The target is the YcgL domain-containing protein IPK77_01640 from Gammaproteobacteria.

Target sequence: MKLITQIYRSKKEEGMYLYVRKDEGLTRIPDDLLKLFGKPEPAMVLVLTPEKKLAHAKADVVIEQIEEKGFYLQLPPRDQQDQEAKTIRSKNSKLSG

Starting antibody Fv, numbered sequentially along each chain: VH: EVQLVQSGAEVKKPGSSVKVSCKASGGIVKYYVISWVRQAPGQGLEWMGAIPFFSGGANYAQKFQGRVTITADESTSTAYMELSSLRSEDTAVYYCARNILVSYYFEYWGQGTLVTVSS VL: NFMLTQPHSVSESPGKTVTISCTRSSGKIRRNLLQWYQQRPGSAPTTVIYEGSKRPSGVPDRFSGSIDSSSNSASLTISGLKTEDEADYYCQSVDYSKDRMIFGGGTKLTVL

Predicted starting complex, target first:
Amino acid sequence: MKLITQIYRSKKEEGMYLYVRKDEGLTRIPDDLLKLFGKPEPAMVLVLTPEKKLAHAKADVVIEQIEEKGFYLQLPPRDQQDQEAKTIRSKNSKLSG
Amino acid sequence: EVQLVQSGAEVKKPGSSVKVSCKASGGIVKYYVISWVRQAPGQGLEWMGAIPFFSGGANYAQKFQGRVTITADESTSTAYMELSSLRSEDTAVYYCARNILVSYYFEYWGQGTLVTVSS
Amino acid sequence: NFMLTQPHSVSESPGKTVTISCTRSSGKIRRNLLQWYQQRPGSAPTTVIYEGSKRPSGVPDRFSGSIDSSSNSASLTISGLKTEDEADYYCQSVDYSKDRMIFGGGTKLTVL
């Protein structure tokens, strides 16, 4: 399965992106979400497959959301380190838990 | 660090209403969605509804449609849940819980508010 | 509108492994929409697994989550059981098209 995807950048909310089917555009985005997002700025076109490697998401999940809702919303990163388990040791060591 | 602090326990008579508050601190509340989840004594968790701070458009579980009103005030970072026409079966601990917009897991929970409905 | 069904209780000895199931009644179970919470008596729930298999910071790796599409179910697995793991466990998902959250009925874990 392939999905031709248009990605929009938000100038209002830095680091926020909307992924949509290129042929549908923003037609299925809730009005309240568009108010939050602001004026969409085209960023790129991407062909998504379930196997595609994305930095912040699983491509199969992104495709699922686009097909069901008409979009996938990527929020700005909260923190540079918030998803790392801060072990009892916060070191960059291997085999730590 | 994100915290959710709820208003204190309440004792109510049948037929009255209760309004519970949930104040969020830490983080950017614009992206928060506050859910209300109740738990009757000895029972499981029951989702009642949710509200995103940015829009104020509440969403309700079908069971509570018409009896629950959920509101939010972004300027005070506070969400509210009001349950009307109270019955003894509404005796429960009421939790608020937060997910970030478009994420669907509750990373933070309030401490809970016991509402007792008795005559 | 769907239900999530869990066993009412499970028990196992310290050091052993337990698995708690969560079966979705209709529609496809979805990894990215499936969470597990732990609740000790008198306390608010806390997240132990989100998005099917991810652990929040501070949750030990002996907690793991999985999805079985063929049985339309999720599993929470706790290895190396400790007495502190004795709690109620809830799965949770969402009716995605309606943004309605749904909890499983809960499972009481007893560590004997």

All structures and outcomes here are computed predictions, and none has been measured in the laboratory.

Step 1 combines VH Phe54Met/Leu101Asp with VL Arg30Trp, and the variant is a far poorer predicted binder than the starting design, which remains the current lead. Originally, VH Phe54 rests against target Asp32 and Leu36, VH Leu101 against target Leu73, and VL Arg30 forms a salt bridge with target Glu68. The variant cannot be placed reliably on the target. Putting a charge beside a leucine is plausibly costly, but the three mutations cannot be judged separately.

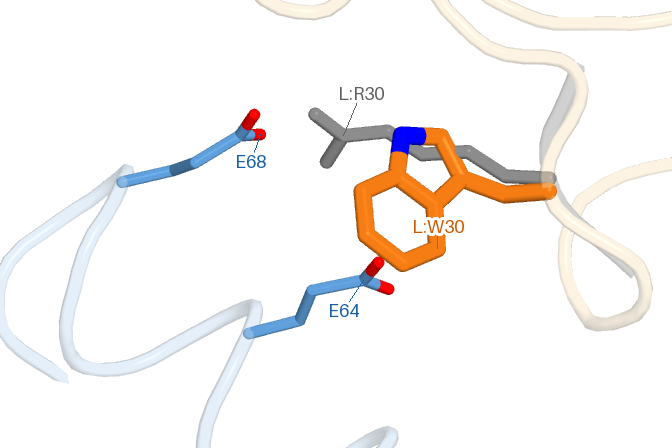
VL Arg30Trp on the earlier pose, with the old side chain gray, the new one orange, and target Glu64 and Glu68 blue. Throughout, dashed lines are the polar contacts of just the one model drawn; the text follows the consensus of the predictions, so the two can differ.

In step 2, VH Leu101Arg/Val102Lys with VL Asn32Asp underperforms badly in silico. In the current lead, the two VH residues cover target Leu73 and Leu75 between them, while VL Asn32 touches target Val61. No dependable complex emerges for the variant, perhaps because three charges now face nonpolar side chains that cannot compensate for the water they would shed.

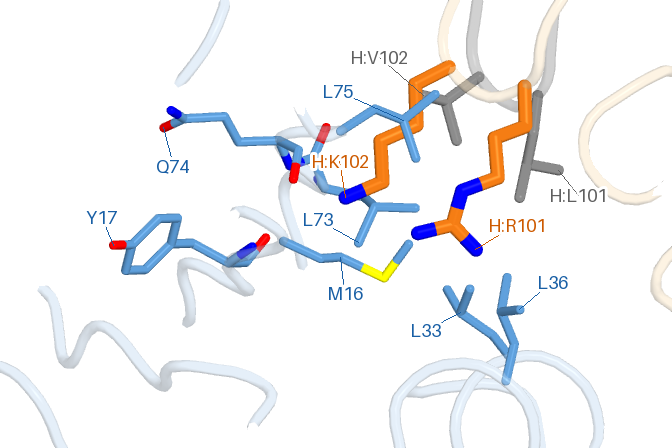
VH Leu101Arg/Val102Lys on the earlier pose, near target Met16, Leu33, Leu36, Leu73 and Leu75.

Step 3, VL Tyr96Glu, is predicted to bind much more weakly. The tyrosine lies against target Gln65, Glu68 and Lys69, and with glutamate the binding mode becomes uncertain. Losing the ring's broad surface and bringing an acid near target Glu68 are both likely penalties.

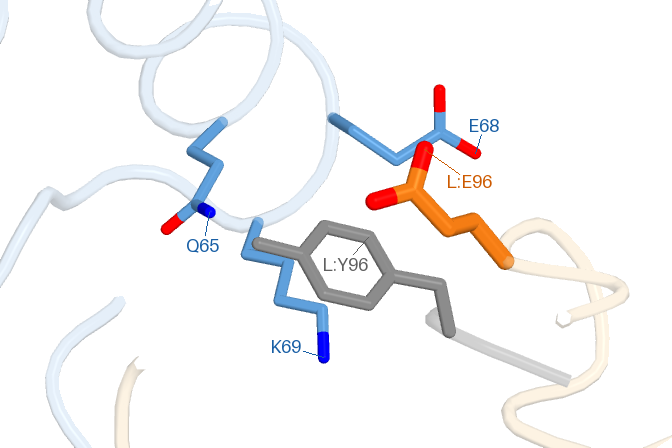
VL Tyr96Glu beside target Gln65, Glu68 and Lys69.

Step 4 joins VH Tyr31Met/Tyr104Asn to VL Asn32Asp and gives a much poorer predicted binder. VH Tyr31 normally hydrogen-bonds to target Glu13 and contacts target Met16 and Pro76, while VH Tyr104 hydrogen-bonds to target Lys69. The variant has no trustworthy placement. Removing both tyrosines may explain this, though the new aspartate could contribute.

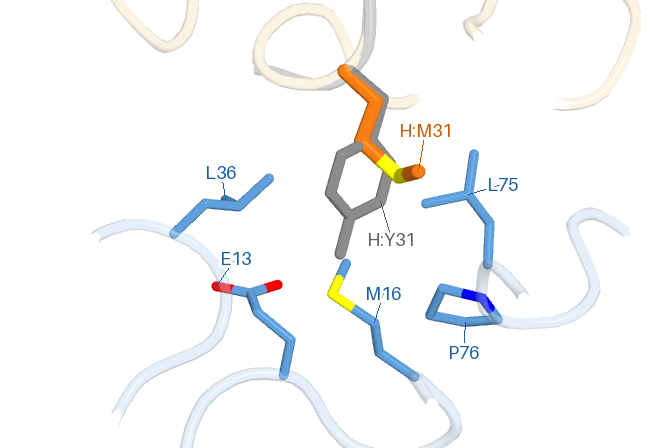
VH Tyr31Met on the earlier pose, near target Glu13, Met16, Leu75 and Pro76.

With VH Lys30Phe in step 5, the design underperforms heavily in silico. The lysine forms a salt bridge with target Glu13 and leans on target Leu36. Phenylalanine cannot supply that charge pair, which may be why no convincing arrangement is found.

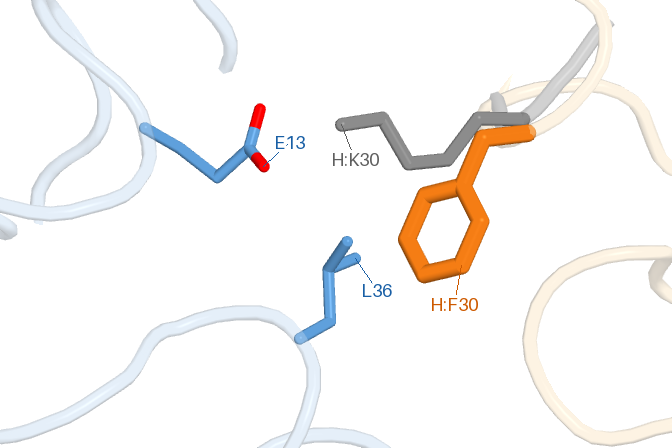
VH Lys30Phe on the earlier pose, beside target Glu13 and Leu36.

Step 6 tries VH Lys30Arg, and predicted binding is about the same. In a shifted pose, arginine keeps both the bridge to target Glu13 and the contact with Leu36, although it also approaches the like-charged target Lys12. Together with step 5, this suggests that positive charge is what matters here. The starting design stays the current lead.

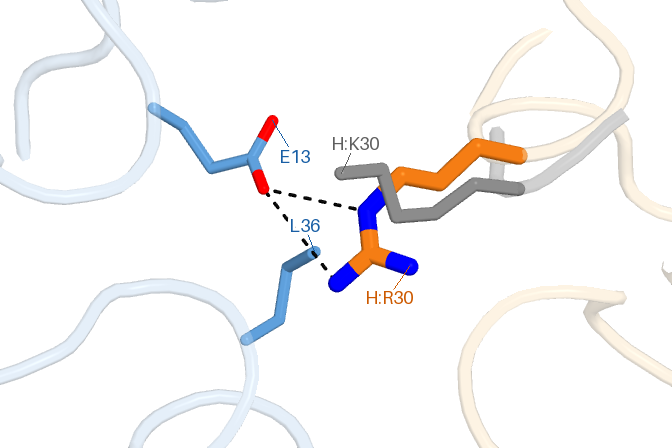
VH Lys30Arg with target Glu13 and Leu36.

Step 7, VH Val102Asn, yields a better predicted binder, which becomes the current lead. The pose adjusts, and this CDR-H3 residue retains valine's contacts with target Leu73 and Leu75 while adding a hydrogen bond to the backbone of Leu73. Even a hydrophobic stretch can expose polar main-chain groups, and a compact amide appears well suited to reach one.

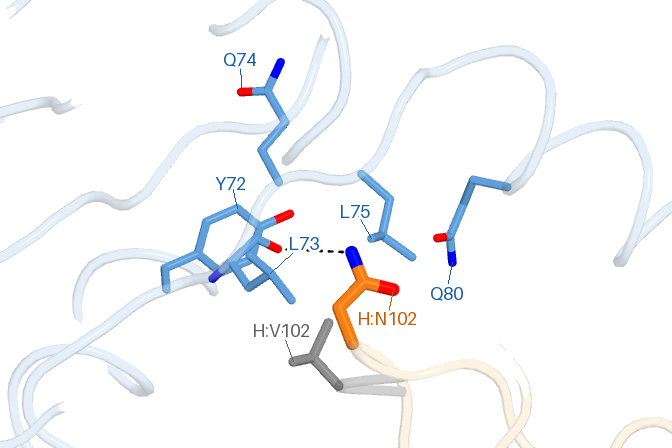
VH Val102Asn against target Tyr72, Leu73, Gln74 and Leu75.

In step 8, VH Glu107Arg leaves predicted binding essentially unchanged and is not kept. The glutamate has no consistent partner on the target, and arginine only grazes target Glu84. The pose moves and VL Asn32 picks up a contact with target Glu64, but VH position 107 seems too peripheral for its charge to count.

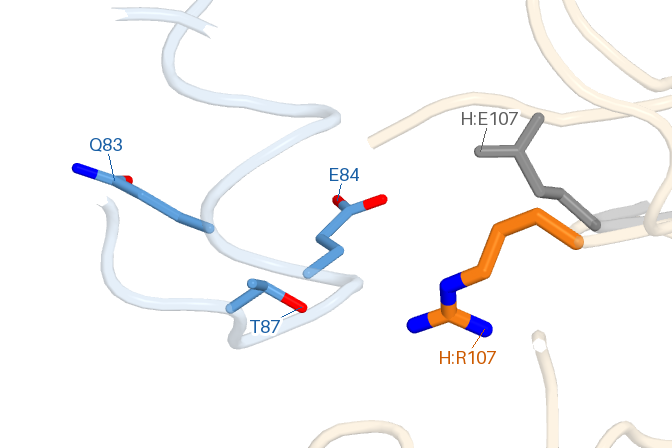
VH Glu107Arg near target Gln83, Glu84 and Thr87.

Step 9 makes VH Asn102His, and the variant is predicted to bind more weakly, so asparagine stays. With the binder repositioned, histidine hydrogen-bonds to target Lys69 and touches target Phe71 and Leu73, but gives up the Leu73 backbone bond and the Leu75 contact. The larger ring apparently fits this spot less well than the amide.

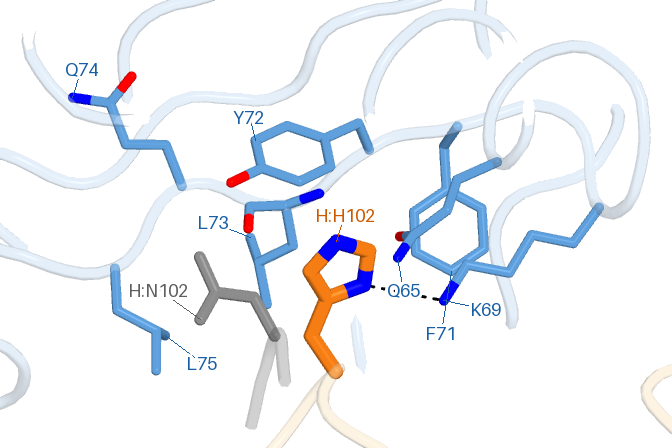
VH Asn102His among target Lys69, Phe71, Leu73 and Leu75.

In step 10, VL Arg30Gly outperforms the current lead by a wide margin in silico and replaces it. The arginine in CDR-L1 forms salt bridges with target Glu64 and Glu68, whereas glycine hardly reaches Glu64. The gains appear elsewhere as the binder resettles: VH Asn102 hydrogen-bonds to target Tyr72 and, through its backbone, to target Gln65, and VH Tyr104 packs against target Lys69. One reading is that the long side chain, despite its salt bridges, holds the binder away from a better overall fit.

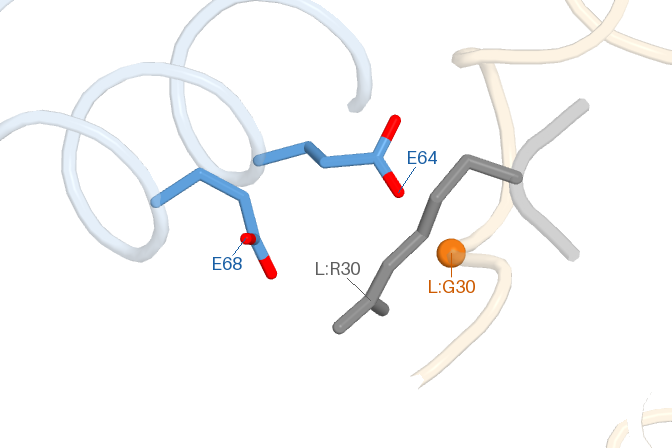
VL Arg30Gly beside target Glu64 and Glu68.

Step 11 combines VH Tyr108Met with VL Leu33Ile/Tyr50Gly and performs about equally in silico, so the current lead stands. VH Tyr108 touches target Lys86, and the framework residue VL Tyr50 touches target Thr87 and Ile88; in the altered pose, neither replacement holds a contact. At VL position 33, isoleucine keeps target Glu64 but loses Glu68. The lost contacts seem to contribute little.

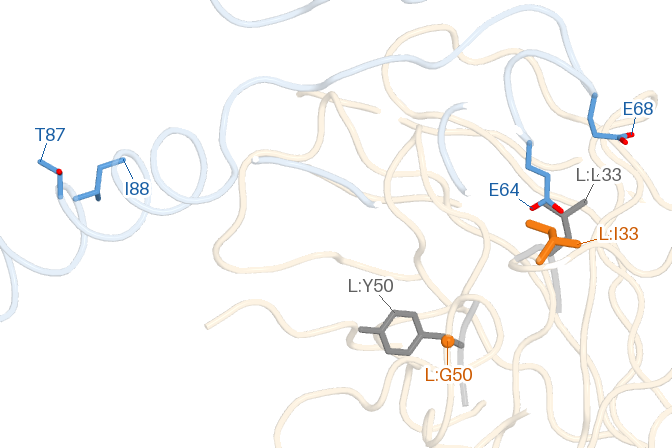
VL Leu33Ile/Tyr50Gly with target Glu64, Glu68, Thr87 and Ile88.

Step 12 brings together VH Gly57Lys and VL Lys54Gln/Pro56Asn. The variant is predicted to bind more tightly, and all three mutations are carried forward. Glutamine at VL position 54 removes a positive charge close to target Lys58, and the new VH lysine just reaches target Asp32, where glycine had no partner. As the pose shifts, VL position 56 loses its faint contact with target Thr87 and Ile88, and VL Tyr50 leaves Thr87. Relief of charge repulsion is a reasonable explanation, but no mutation is tested alone.

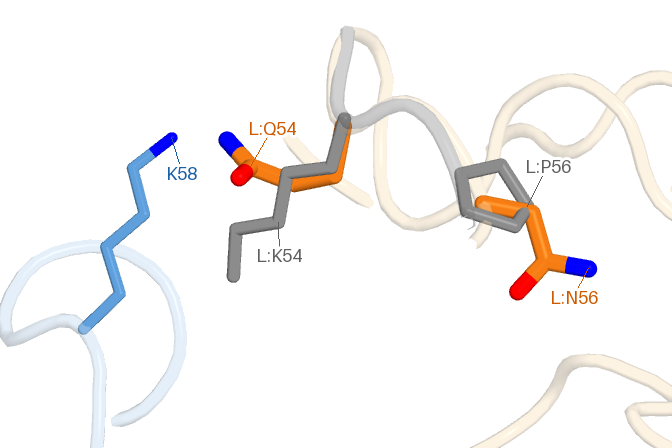
VL Lys54Gln/Pro56Asn with target Lys58.

Step 13, VL Arg31Lys/Asn32His/Tyr96Phe, gives a comparable predicted binder and is not adopted. Lysine loses arginine's salt bridges to target Asp60 and Glu67, and histidine trades side-chain hydrogen bonds to target Asp60 and Glu64 for packing. Both positions keep their backbone hydrogen bonds to Glu64, though VL Glu51 loses touch with target Val61. Phenylalanine still lies on target Glu68 and Lys69, suggesting that the ring matters more than the hydroxyl.

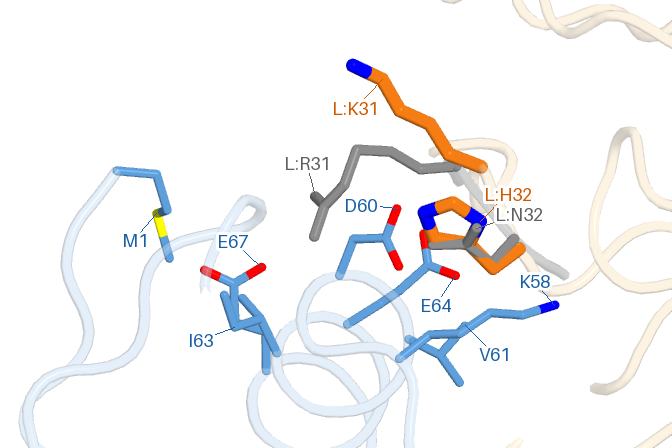
VL Arg31Lys/Asn32His facing target Asp60, Val61, Glu64 and Glu67.

With VH Leu101Phe in step 14, the design is predicted to bind far more weakly and is set aside. The ring keeps leucine's contact with target Leu73 and adds target Leu33, but the binder moves. VH Asn102 loses its hydrogen bond to target Tyr72, and VL Arg31 no longer packs against target Asp60 and Glu64. Extra bulk here probably disturbs the fit across both chains.

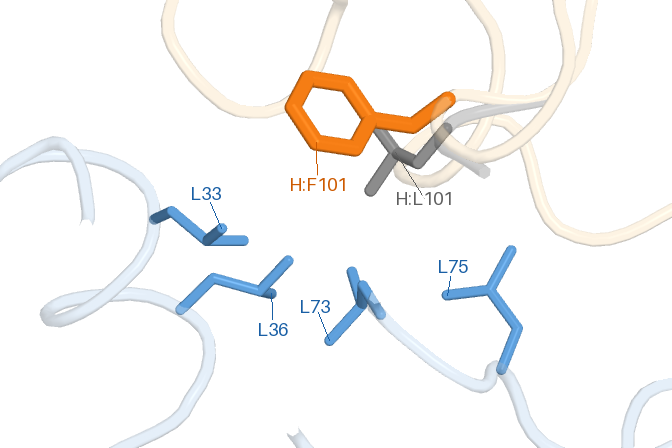
VH Leu101Phe among target Leu33, Leu36, Leu73 and Leu75.

In step 15, VH Ile100Gly makes no clear difference in silico, and the current lead keeps its isoleucine. That side chain rests on target Leu75, while glycine makes no lasting contact. The interaction may be dispensable because VH Tyr31 and Asn102 also cover this leucine.

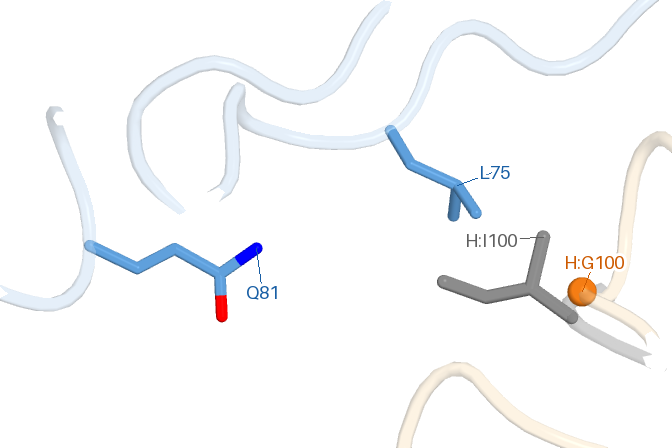
VH Ile100Gly near target Leu75 and Gln81.

Step 16 pairs VH Ile28Lys with VL Arg31Tyr/Gln54Glu; predicted binding stays level, and the mutations are not retained. VL Glu54 turns a glancing contact with target Lys58 into a salt bridge. Meanwhile, VL Tyr31 gives up the bridges to target Asp60 and Glu67 and only skims Glu64, and VL Asn32 loses its hydrogen bond to Asp60. VH position 28 loses marginal contacts with target Gln81 and Glu84. Gains and losses may cancel, or each may be small.

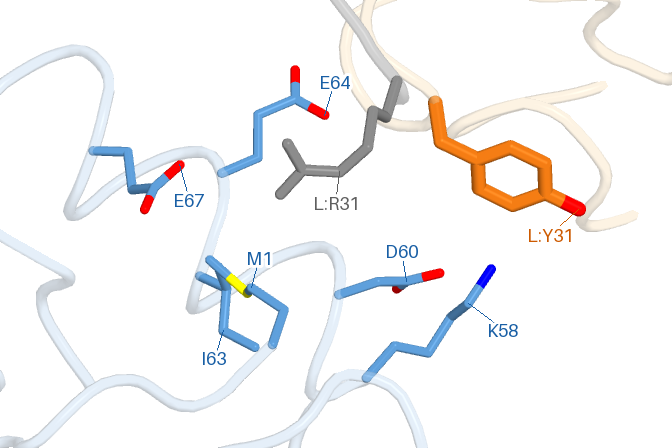
VL Arg31Tyr near target Asp60, Ile63, Glu64 and Glu67.

The best design overall comes from step 12. It carries VH Gly57Lys/Val102Asn and VL Arg30Gly/Lys54Gln/Pro56Asn, has a confidently modelled interface, and is a far better predicted binder than the start.

Its sequence: VH: EVQLVQSGAEVKKPGSSVKVSCKASGGIVKYYVISWVRQAPGQGLEWMGAIPFFSGKANYAQKFQGRVTITADESTSTAYMELSSLRSEDTAVYYCARNILNSYYFEYWGQGTLVTVSS VL: NFMLTQPHSVSESPGKTVTISCTRSSGKIGRNLLQWYQQRPGSAPTTVIYEGSQRNSGVPDRFSGSIDSSSNSASLTISGLKTEDEADYYCQSVDYSKDRMIFGGGTKLTVL

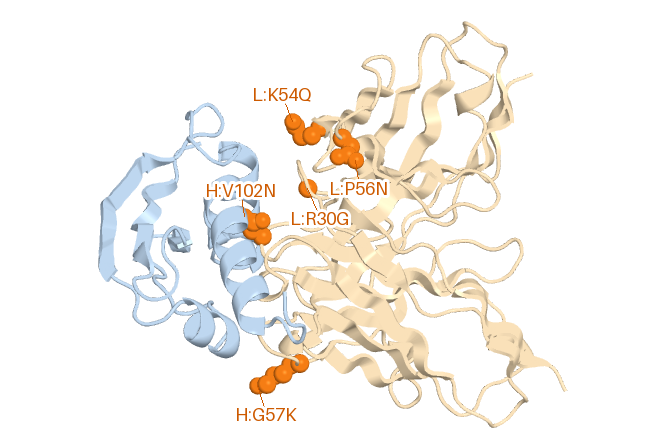
The whole final complex, with the target pale blue, the binder pale orange, and side chains that differ from the start as orange spheres.

Against this target, the predictions favor a CDR-H3 fitted closely to target Tyr72, Leu73 and Leu75. That means a moderately sized hydrophobic residue, leucine, at VH 101, and a compact hydrogen-bonding residue, asparagine, at VH 102. Larger rings fare worse at both positions. Charges there also look unfavorable, although they appear only alongside other mutations.

Around this core, the predictions favor lysine or arginine over phenylalanine at VH 30, opposite target Glu13, and an aromatic ring over an acid at VL 96, against target Glu68 and Lys69. The best design also keeps VH Tyr31 and Tyr104 for hydrogen bonds to target Glu13 and Lys69, and VH Phe54 against the target helix bearing Leu33 and Leu36, though their separate contributions are untested.

Along the acidic target helix from Asp60 to Glu68, glycine is strongly preferred to arginine at VL 30, with VL 31 and 32 supplying backbone hydrogen bonds to target Glu64. Those two positions tolerate some variation, but aspartate at VL 32 occurs only in much poorer predicted binders. Avoiding a positive charge at VL 54, near target Lys58, may also help. Throughout, the predictions favor side chains that let the whole interface settle over those that add a local contact at its expense.